# Side-chain chemistry at a nanobody interface with an anti-sigma-factor antagonist

A surface that mixes nonpolar side chains with acids and bases poses a particular problem: a binder has to cover the nonpolar groups without cutting the charged ones off from water or another partner. The site considered here had this character, and spanned helix, strand and loop on an anti-sigma-factor antagonist from Magnetococcales. The binder was a nanobody (VHH) of 112 residues. All structures and changes in binding were predicted by computation, and none was confirmed by measurement.

The target sequence, possibly a single domain of the protein, was: MIDFSVNDSGDTGTLVLSGGVTIQHAVQLKETLLEGISVAKRLVVNLSDLEKADLTAVQLLCAAHRSLNDKGKSLDIEGNIADAWHSAVKDSGYTGCINTNDRSGLWTGEGN

The starting nanobody was: EVQLVESGGGLVQAGGSLRLSCVASGIISDDSALAWYRQPPGNERDWVATIGATLAYYADSVKGRFTVSRDNAKNTLYLQMNSLEPEDTATYYCWDFDRDIWGQGTLVTVSS

A model of the two together, with the target as the first chain:
Amino acid sequence: MIDFSVNDSGDTGTLVLSGGVTIQHAVQLKETLLEGISVAKRLVVNLSDLEKADLTAVQLLCAAHRSLNDKGKSLDIEGNIADAWHSAVKDSGYTGCINTNDRSGLWTGEGN
Amino acid sequence: EVQLVESGGGLVQAGGSLRLSCVASGIISDDSALAWYRQPPGNERDWVATIGATLAYYADSVKGRFTVSRDNAKNTLYLQMNSLEPEDTATYYCWDFDRDIWGQGTLVTVSS
């Protein structure tokens, strides 16, 4: 499930990724991320209920992270990062956002 | 340089309707988010609505009563305000999210 909402101050968008988020969801995830980048100063991502992810999810979230940083905006994580995310980063070997500002270990595959 | 000019404010009775316009003097990107804020007398600016490329987002206090829209061919942002209440009295500003540019504001007064 891919769910997006804007807070009542209008500045923060929250994106919740739950269940399976894989290549089958690529169009929906991309469109939702582009909308979030457009309408919010700060994008907050919740990965705590994610059960399955793949390289596609990692690549798209990294692209969104970079796009926000280029515009002086931020991507942040709320809550815990599910093991499925760390496994997707580790299993894919994706390094596109390693060495970015990341307090959560989002891009290293090291969480648990 | 882009400038934003609001118009359409005025005095209206409670229950009435009013349509605000915001015209940009330069080119606005089709994917740039545009927003309405309002500042009630003696208070801080509050978010009213944001429109991205295709979707609109509203503060809870105006949902179902206000509609934001855009006409990119005319570089114009609109706010249709229905079922107006005295609490809607404020100076209304349009805002270009990407450029962080505000208009000068247009005053809306809703009388009982």

Residues were numbered sequentially along each chain, with no antibody numbering scheme. In the starting model, the binder's CDR1 and CDR2 loops met the target helix carrying E35, S38 and V39. Framework W47 lay against target V6, D8, S9 and G10, and CDR3 reached target K41 and K73. Every substitution was made in the binder, and each variant was built on and compared with the current lead, the best design up to that point.

## CDR2 against the target helix and strand

The binder was first modified through Y57N, and its predicted affinity fell sharply. In the starting design, this CDR2 tyrosine lay against target F4, V6, E35 and V39 and formed a hydrogen bond with E35, spanning strand and helix. With asparagine, no reliable bound arrangement was found. A short amide can form hydrogen bonds, but it probably had neither the reach nor the nonpolar surface to replace the ring.

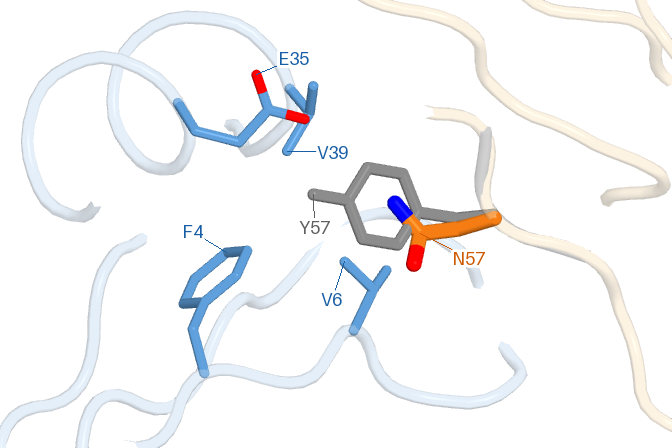
Y57N overlaid on the earlier design's pose near target F4, V6, E35 and V39, with the old side chain in gray, the new one in orange and target residues in blue. Here and below, any dashes link polar atoms that lie close in one sampled model; only those that persist from model to model count as bonds in the text.

The predicted effect of T50A, also in CDR2, was much weaker binding. The threonine had rested against target V39, whereas the alanine variant could not be placed on the target with confidence. Alanine lacks both the hydroxyl and the branching methyl of threonine, so it may have left a gap beside the valine.

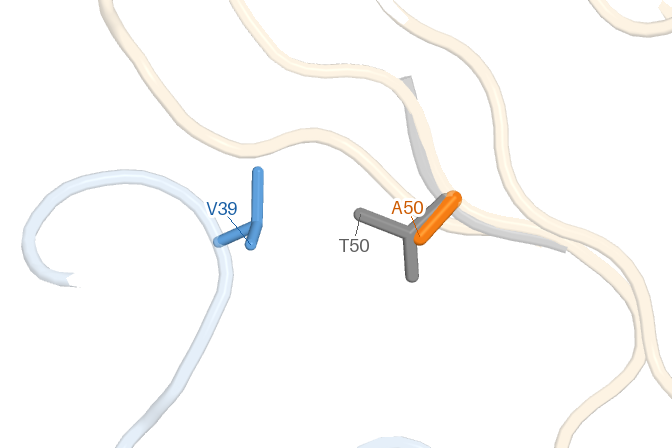
T50A overlaid on the earlier design's pose, beside target V39.

T50L was expected to bind far more loosely than the current lead. Leucine offered more hydrocarbon to target V39 than threonine had, yet the modelled complex was again uncertain. Together with the alanine result, this suggested that the position needed a particular size and shape, or the hydroxyl itself.

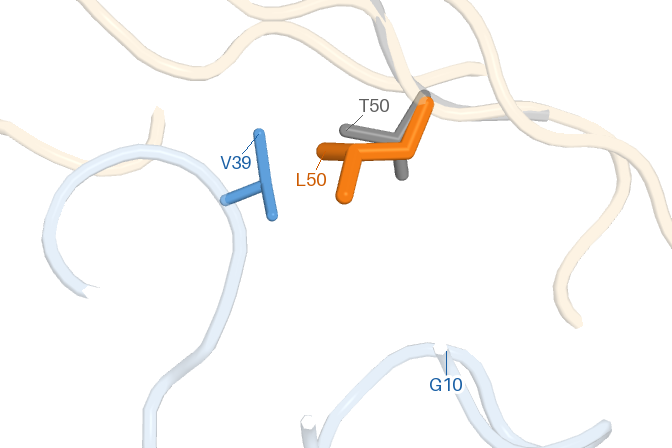
T50L overlaid on the earlier design's pose, with target G10 and V39.

When G52F and Y57Q were introduced together in CDR2, computed affinity dropped steeply. G52 had only grazed target S38 and V39, while Y57 had covered the patch between strand and helix. The double variant had no dependable placement. Phenylalanine might have crowded the helix and glutamine might have left the patch exposed, but this variant could not separate the two effects.

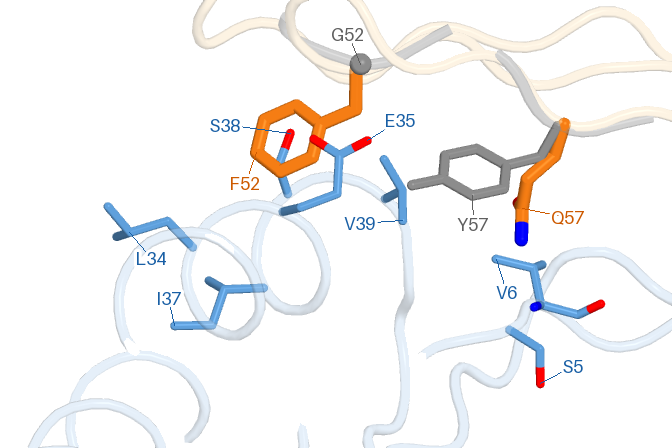
G52F and Y57Q overlaid on the earlier design's pose, with target S5, V6, L34, E35, I37, S38 and V39.

Y57H was expected to weaken binding greatly. Histidine retained an aromatic ring and the ability to form hydrogen bonds, but no well-defined complex emerged. Its smaller, more polar ring presumably could not cover target F4, V6 and V39 while also engaging E35. The starting design remained the current lead.

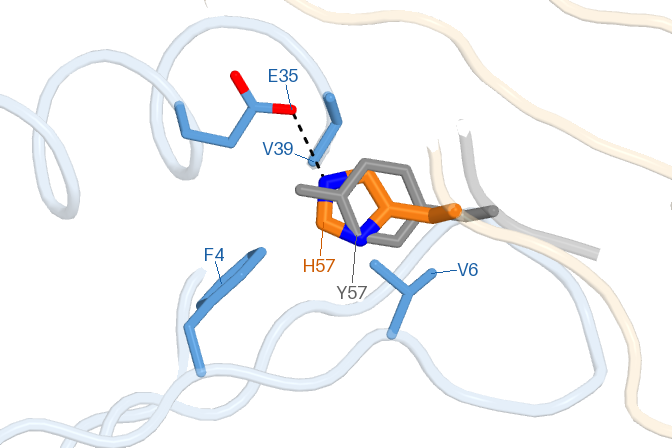
Y57H with target F4, V6, E35 and V39.

## The CDR2 turn and its flanking positions

With A53I, the binder was predicted to be far tighter than the current lead. The alanine had made only marginal contact with target E35. Isoleucine instead settled against target L34 and S38, and its backbone formed a hydrogen bond with E35. Elsewhere, the backbone of binder T54 also bonded to E35, and binder D98 in CDR3 gained a salt bridge with target K71. The branched hydrocarbon was a natural partner for leucine on the helix, and the additional polar contacts suggested that the whole nanobody had seated better. A53I was carried forward.

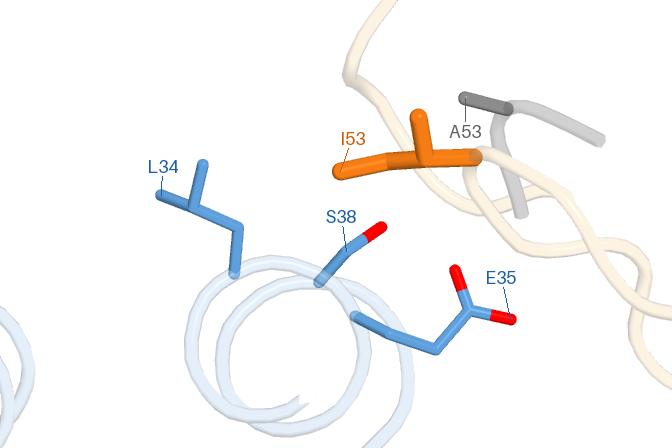
A53I with target L34, E35 and S38.

The next modification was L55R, and predicted affinity rose. The leucine had formed a backbone hydrogen bond with target E35. Arginine kept that bond and added one to the backbone of target F4. Its long side chain, tipped with hydrogen-bond donors, could reach the target strand in a way that leucine could not, which plausibly explained the gain. Although E35 was nearby, no salt bridge with it was modelled. L55R joined the current lead.

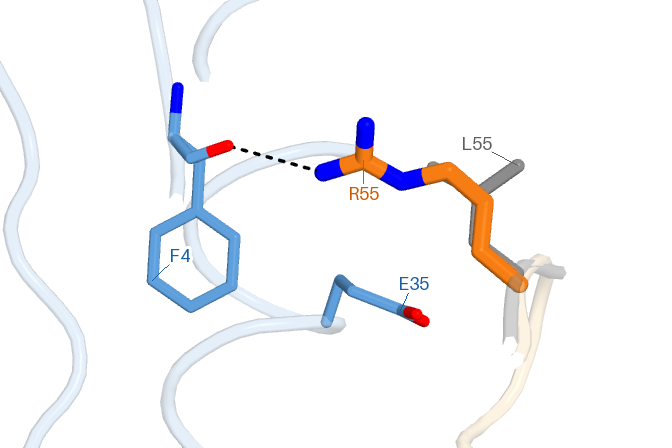
L55R with target F4 and E35.

The computed consequence of Y57V was a large loss of binding. Tyrosine still bridged target F4, V6, E35 and V39 in the current lead, and the valine variant lacked a credible bound position. Valine suited the nonpolar character of the patch, but it was probably too short to cover it and had no side-chain donor for E35.

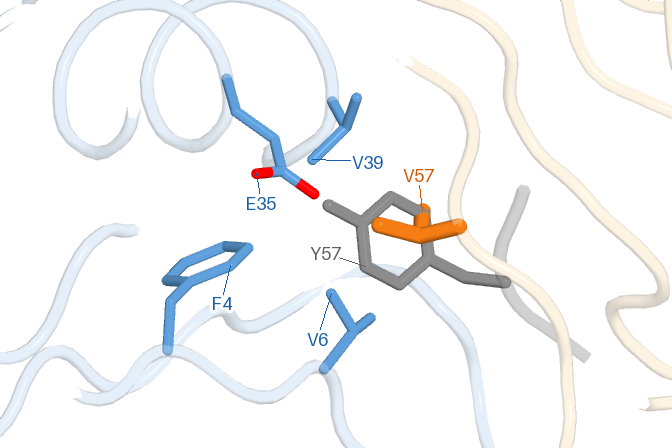
Y57V with target F4, V6, E35 and V39.

T50L, now tested alongside I53 and R55, again appeared in the predictions to bind far more loosely than the current lead. This time a complex was resolved, with leucine against target V39 just as threonine had been. The contacts therefore did not explain the loss, although a poor fit of the larger side chain remained plausible.

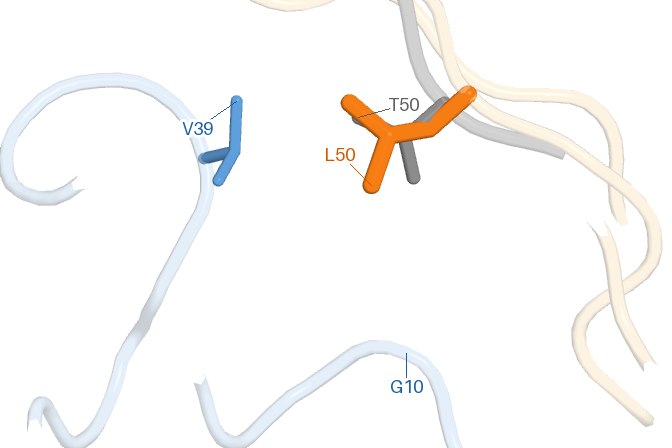
T50L with target G10 and V39.

Modifying the binder through Y57G lowered its computed affinity drastically. Glycine removed the ring that had covered target F4, V6 and V39, along with the hydroxyl available to E35, and the binding mode became uncertain. Added backbone flexibility may have contributed, but loss of the tyrosine side chain was the feature shared by all the variants at this position.

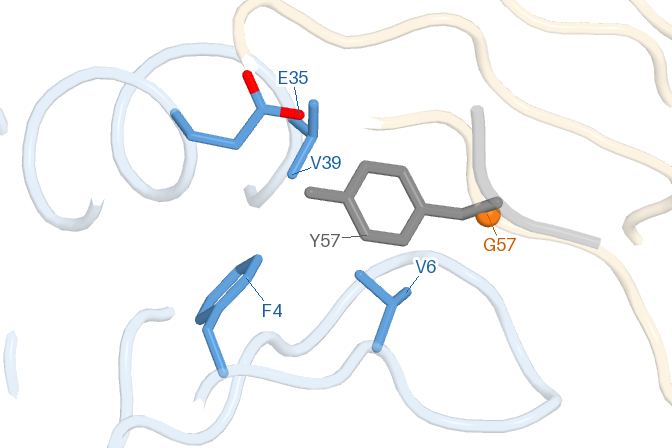
Y57G overlaid on the earlier design's pose, with target F4, V6, E35 and V39.

## CDR1 and CDR2 along the helix

The expected effect of A33G, in CDR1, was that binding became neither stronger nor weaker. The alanine had lain against target V39, whereas glycine merely brushed S38. The backbone hydrogen bond from binder D31 to target S38 also disappeared. These contacts apparently contributed little, or their loss was offset in a way the model did not reveal. A33 was retained.

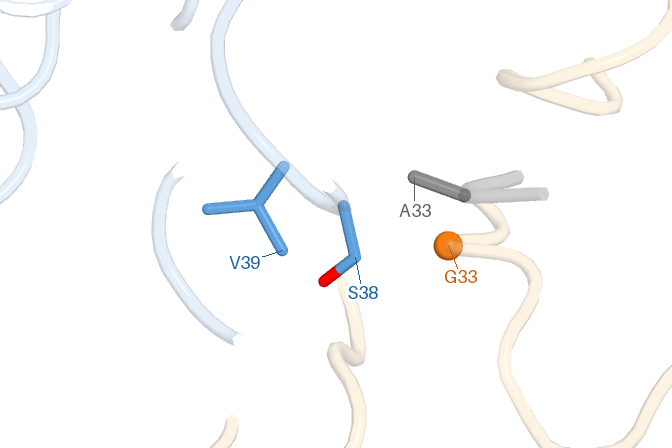
A33G with target S38 and V39.

The CDR2 pair G52R and A59G was indistinguishable in predicted affinity from the current lead. Where G52 had hardly met the helix, arginine lay along target E35, S38 and V39 and formed a salt bridge with E35. Position 59 stayed at the fringe of target D8. Meanwhile, binder I53 lost its contact with target L34 and its backbone bond to E35, and binder D31 lost its bond to S38. The new interactions thus seemed to have come at the expense of existing ones, though the share of each substitution was unknown. Neither was kept.

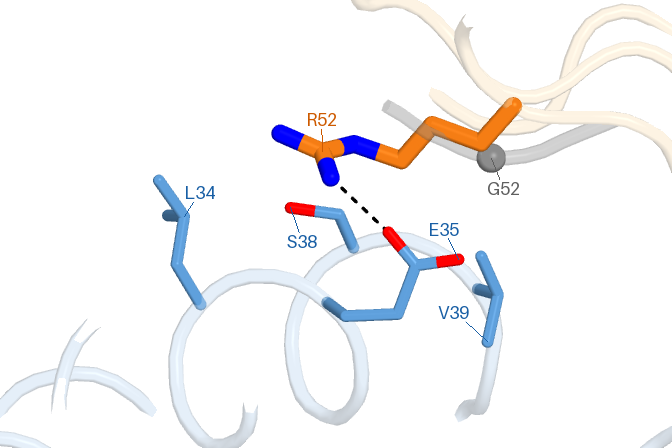
G52R with target L34, E35, S38 and V39.

The binder was then modified through S32E in CDR1 and T54A in CDR2, and its predicted affinity increased. Position 32 made only slight contact with target S38, as either serine or glutamate. At position 54, alanine preserved the backbone hydrogen bond to target E35 but gave up the one made by the threonine side chain. These contacts did not account for the gain, and neither substitution could be credited alone. The threonine hydroxyl did at least appear dispensable in this setting. Both substitutions entered the current lead.

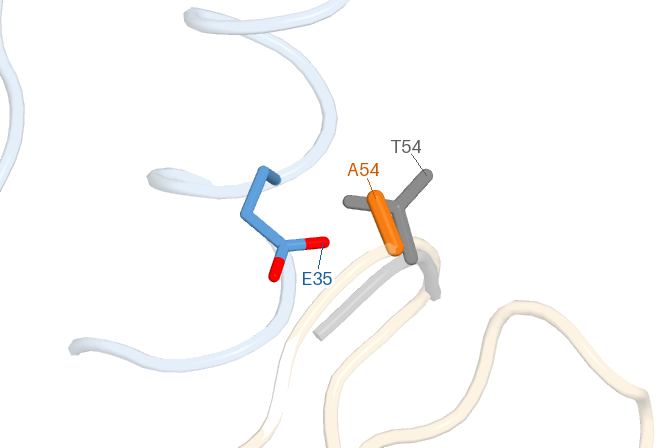
T54A with target E35.

A33W was predicted to make binding much weaker. In the current lead, A33 rested on target V39 and its backbone formed a hydrogen bond with S38. The tryptophan variant could not be positioned reliably. Since glycine had been tolerated, the simplest inference was that CDR1 approached the helix too closely here to admit a bulky indole.

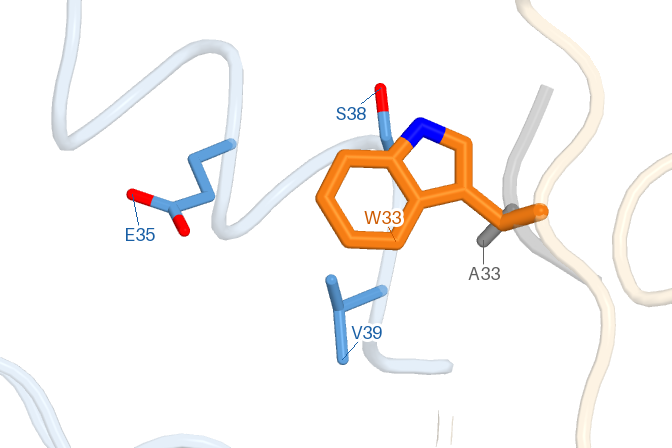
A33W with target E35, S38 and V39.

A56T, in CDR2, was expected to bind about as tightly as the current lead. Neither alanine nor threonine made a persistent contact with the target, consistent with a side chain that had little role at the interface. The neighbouring binder R55 came to lie against target E35, but this brought no clear predicted benefit, and A56 was kept.

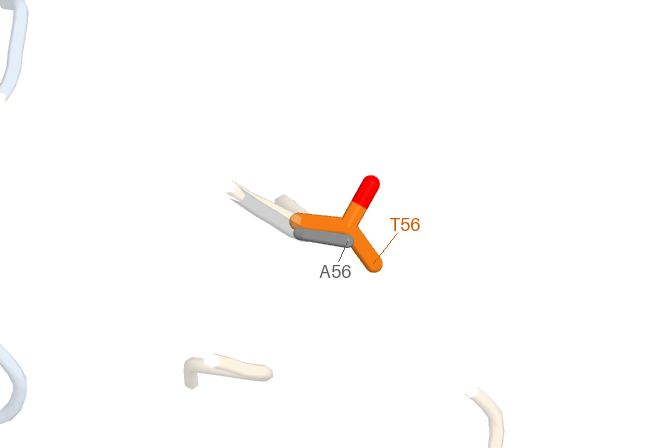
A56T, with no target residue close enough to be drawn.

With the binder modified through A54L, computed affinity held steady. Leucine kept the backbone hydrogen bond to target E35 and added side-chain contact with target E31 and E35. Both partners were acidic, so any benefit from extra contact may have been offset by shielding their carboxylates from water. The current lead retained A54.

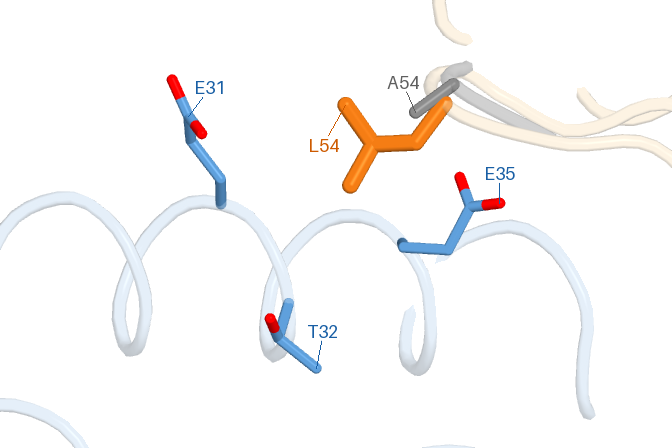
A54L with target E31, T32 and E35.

## The flank of CDR2 and the CDR3 contact

The predicted effect of Y57Q on its own was far weaker binding. The tyrosine had continued to cover target F4, V6, E35 and V39, and with glutamine no trustworthy complex was obtained. Glutamine is longer than asparagine, but it evidently could not stand in for the broad ring either. This substitution could have sufficed to explain the earlier result with G52F, leaving the effect of that phenylalanine unresolved.

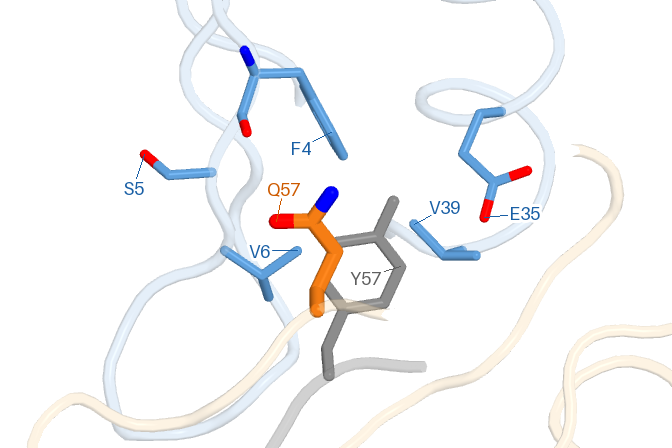
Y57Q with target F4, S5, V6, E35 and V39.

F97I, in CDR3, was predicted to give a tighter binder than the current lead. The phenylalanine had lain against target V39 and A40, whereas isoleucine contacted V39 and K41. Binder Y37, in the framework, gained a hydrogen bond to the backbone of target S9, and binder W95 gained contact with target D11. Binder D60 lost both its contact with target D8 and the accompanying backbone hydrogen bond. The smaller, branched side chain may have let the nanobody settle differently against the target loop, and parting the two aspartates may have eased repulsion between like charges. F97I was carried forward.

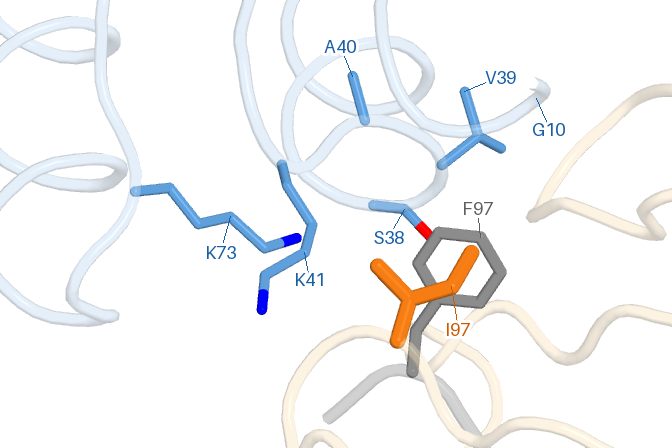
F97I with target G10, S38, V39, A40, K41 and K73.

When A56T was introduced into this updated lead, predicted affinity was essentially unchanged. As before, position 56 had no lasting contact with the target as either residue, and binder R55 gained contact with target E35. The repetition supported the view that this small change mattered little, and it was not adopted.

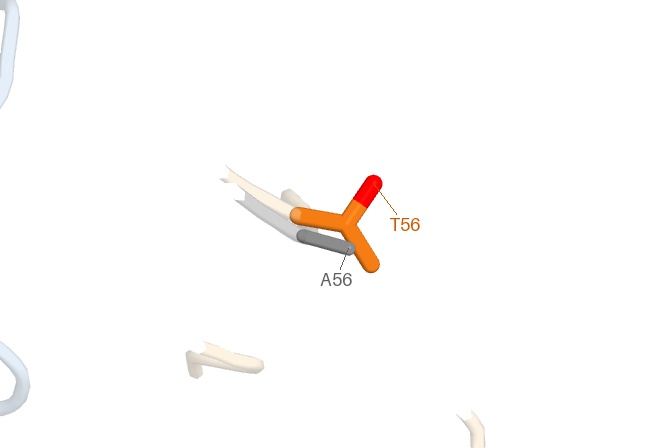
A56T, with no target residue near enough to be shown.

## The assembled interface

The best design overall carried S32E, A53I, T54A, L55R and F97I. It was predicted to bind far more strongly than the starting nanobody, and its interface was modelled with confidence.

Its sequence was: EVQLVESGGGLVQAGGSLRLSCVASGIISDDEALAWYRQPPGNERDWVATIGIARAYYADSVKGRFTVSRDNAKNTLYLQMNSLEPEDTATYYCWDIDRDIWGQGTLVTVSS

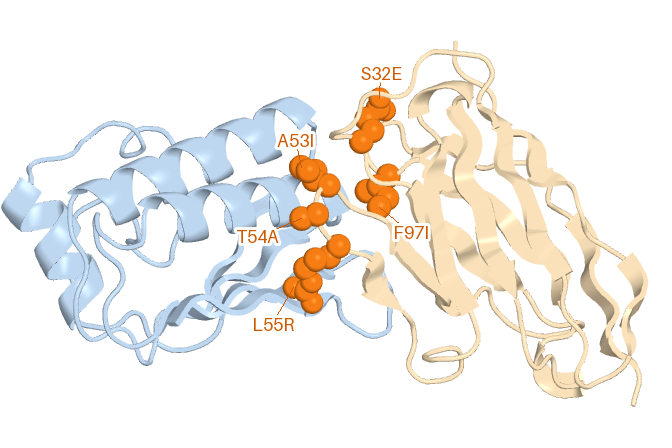
The whole final complex, with the target in pale blue, the binder in pale orange and the side chains that differ from the start as orange spheres.

The predictions favored a binder that covered the nonpolar patch around target V39 and supplied hydrogen bonds to the adjacent E35. Binder Y57 did both, and every replacement tried (asparagine, glutamine, histidine, valine and glycine) was strongly disfavored, although other large aromatics were not tested. Threonine was preferred at position 50 over both a smaller and a larger nonpolar residue, and position 33 appeared to need a small one.

Around this core, the predictions favored branched hydrocarbons at position 53, against target L34, and at position 97, against target V39 and K41. They also favored a long hydrogen-bond donor at position 55, reaching the backbone of target F4. The backbone of binder residues 53 to 55 engaged target E35, and alanine sufficed at position 54. Framework W47 and Y37 met the target loop around S9, while binder D98 paired with target K71 and K73 and binder D100 with target K41, though these binder residues were never varied.

The changes to avoid, on these predictions, were shrinking Y57, resizing T50 and adding bulk at position 33. Little was to be expected from placing leucine against the target's glutamates, or from a new salt bridge that came at the cost of existing contacts with the helix.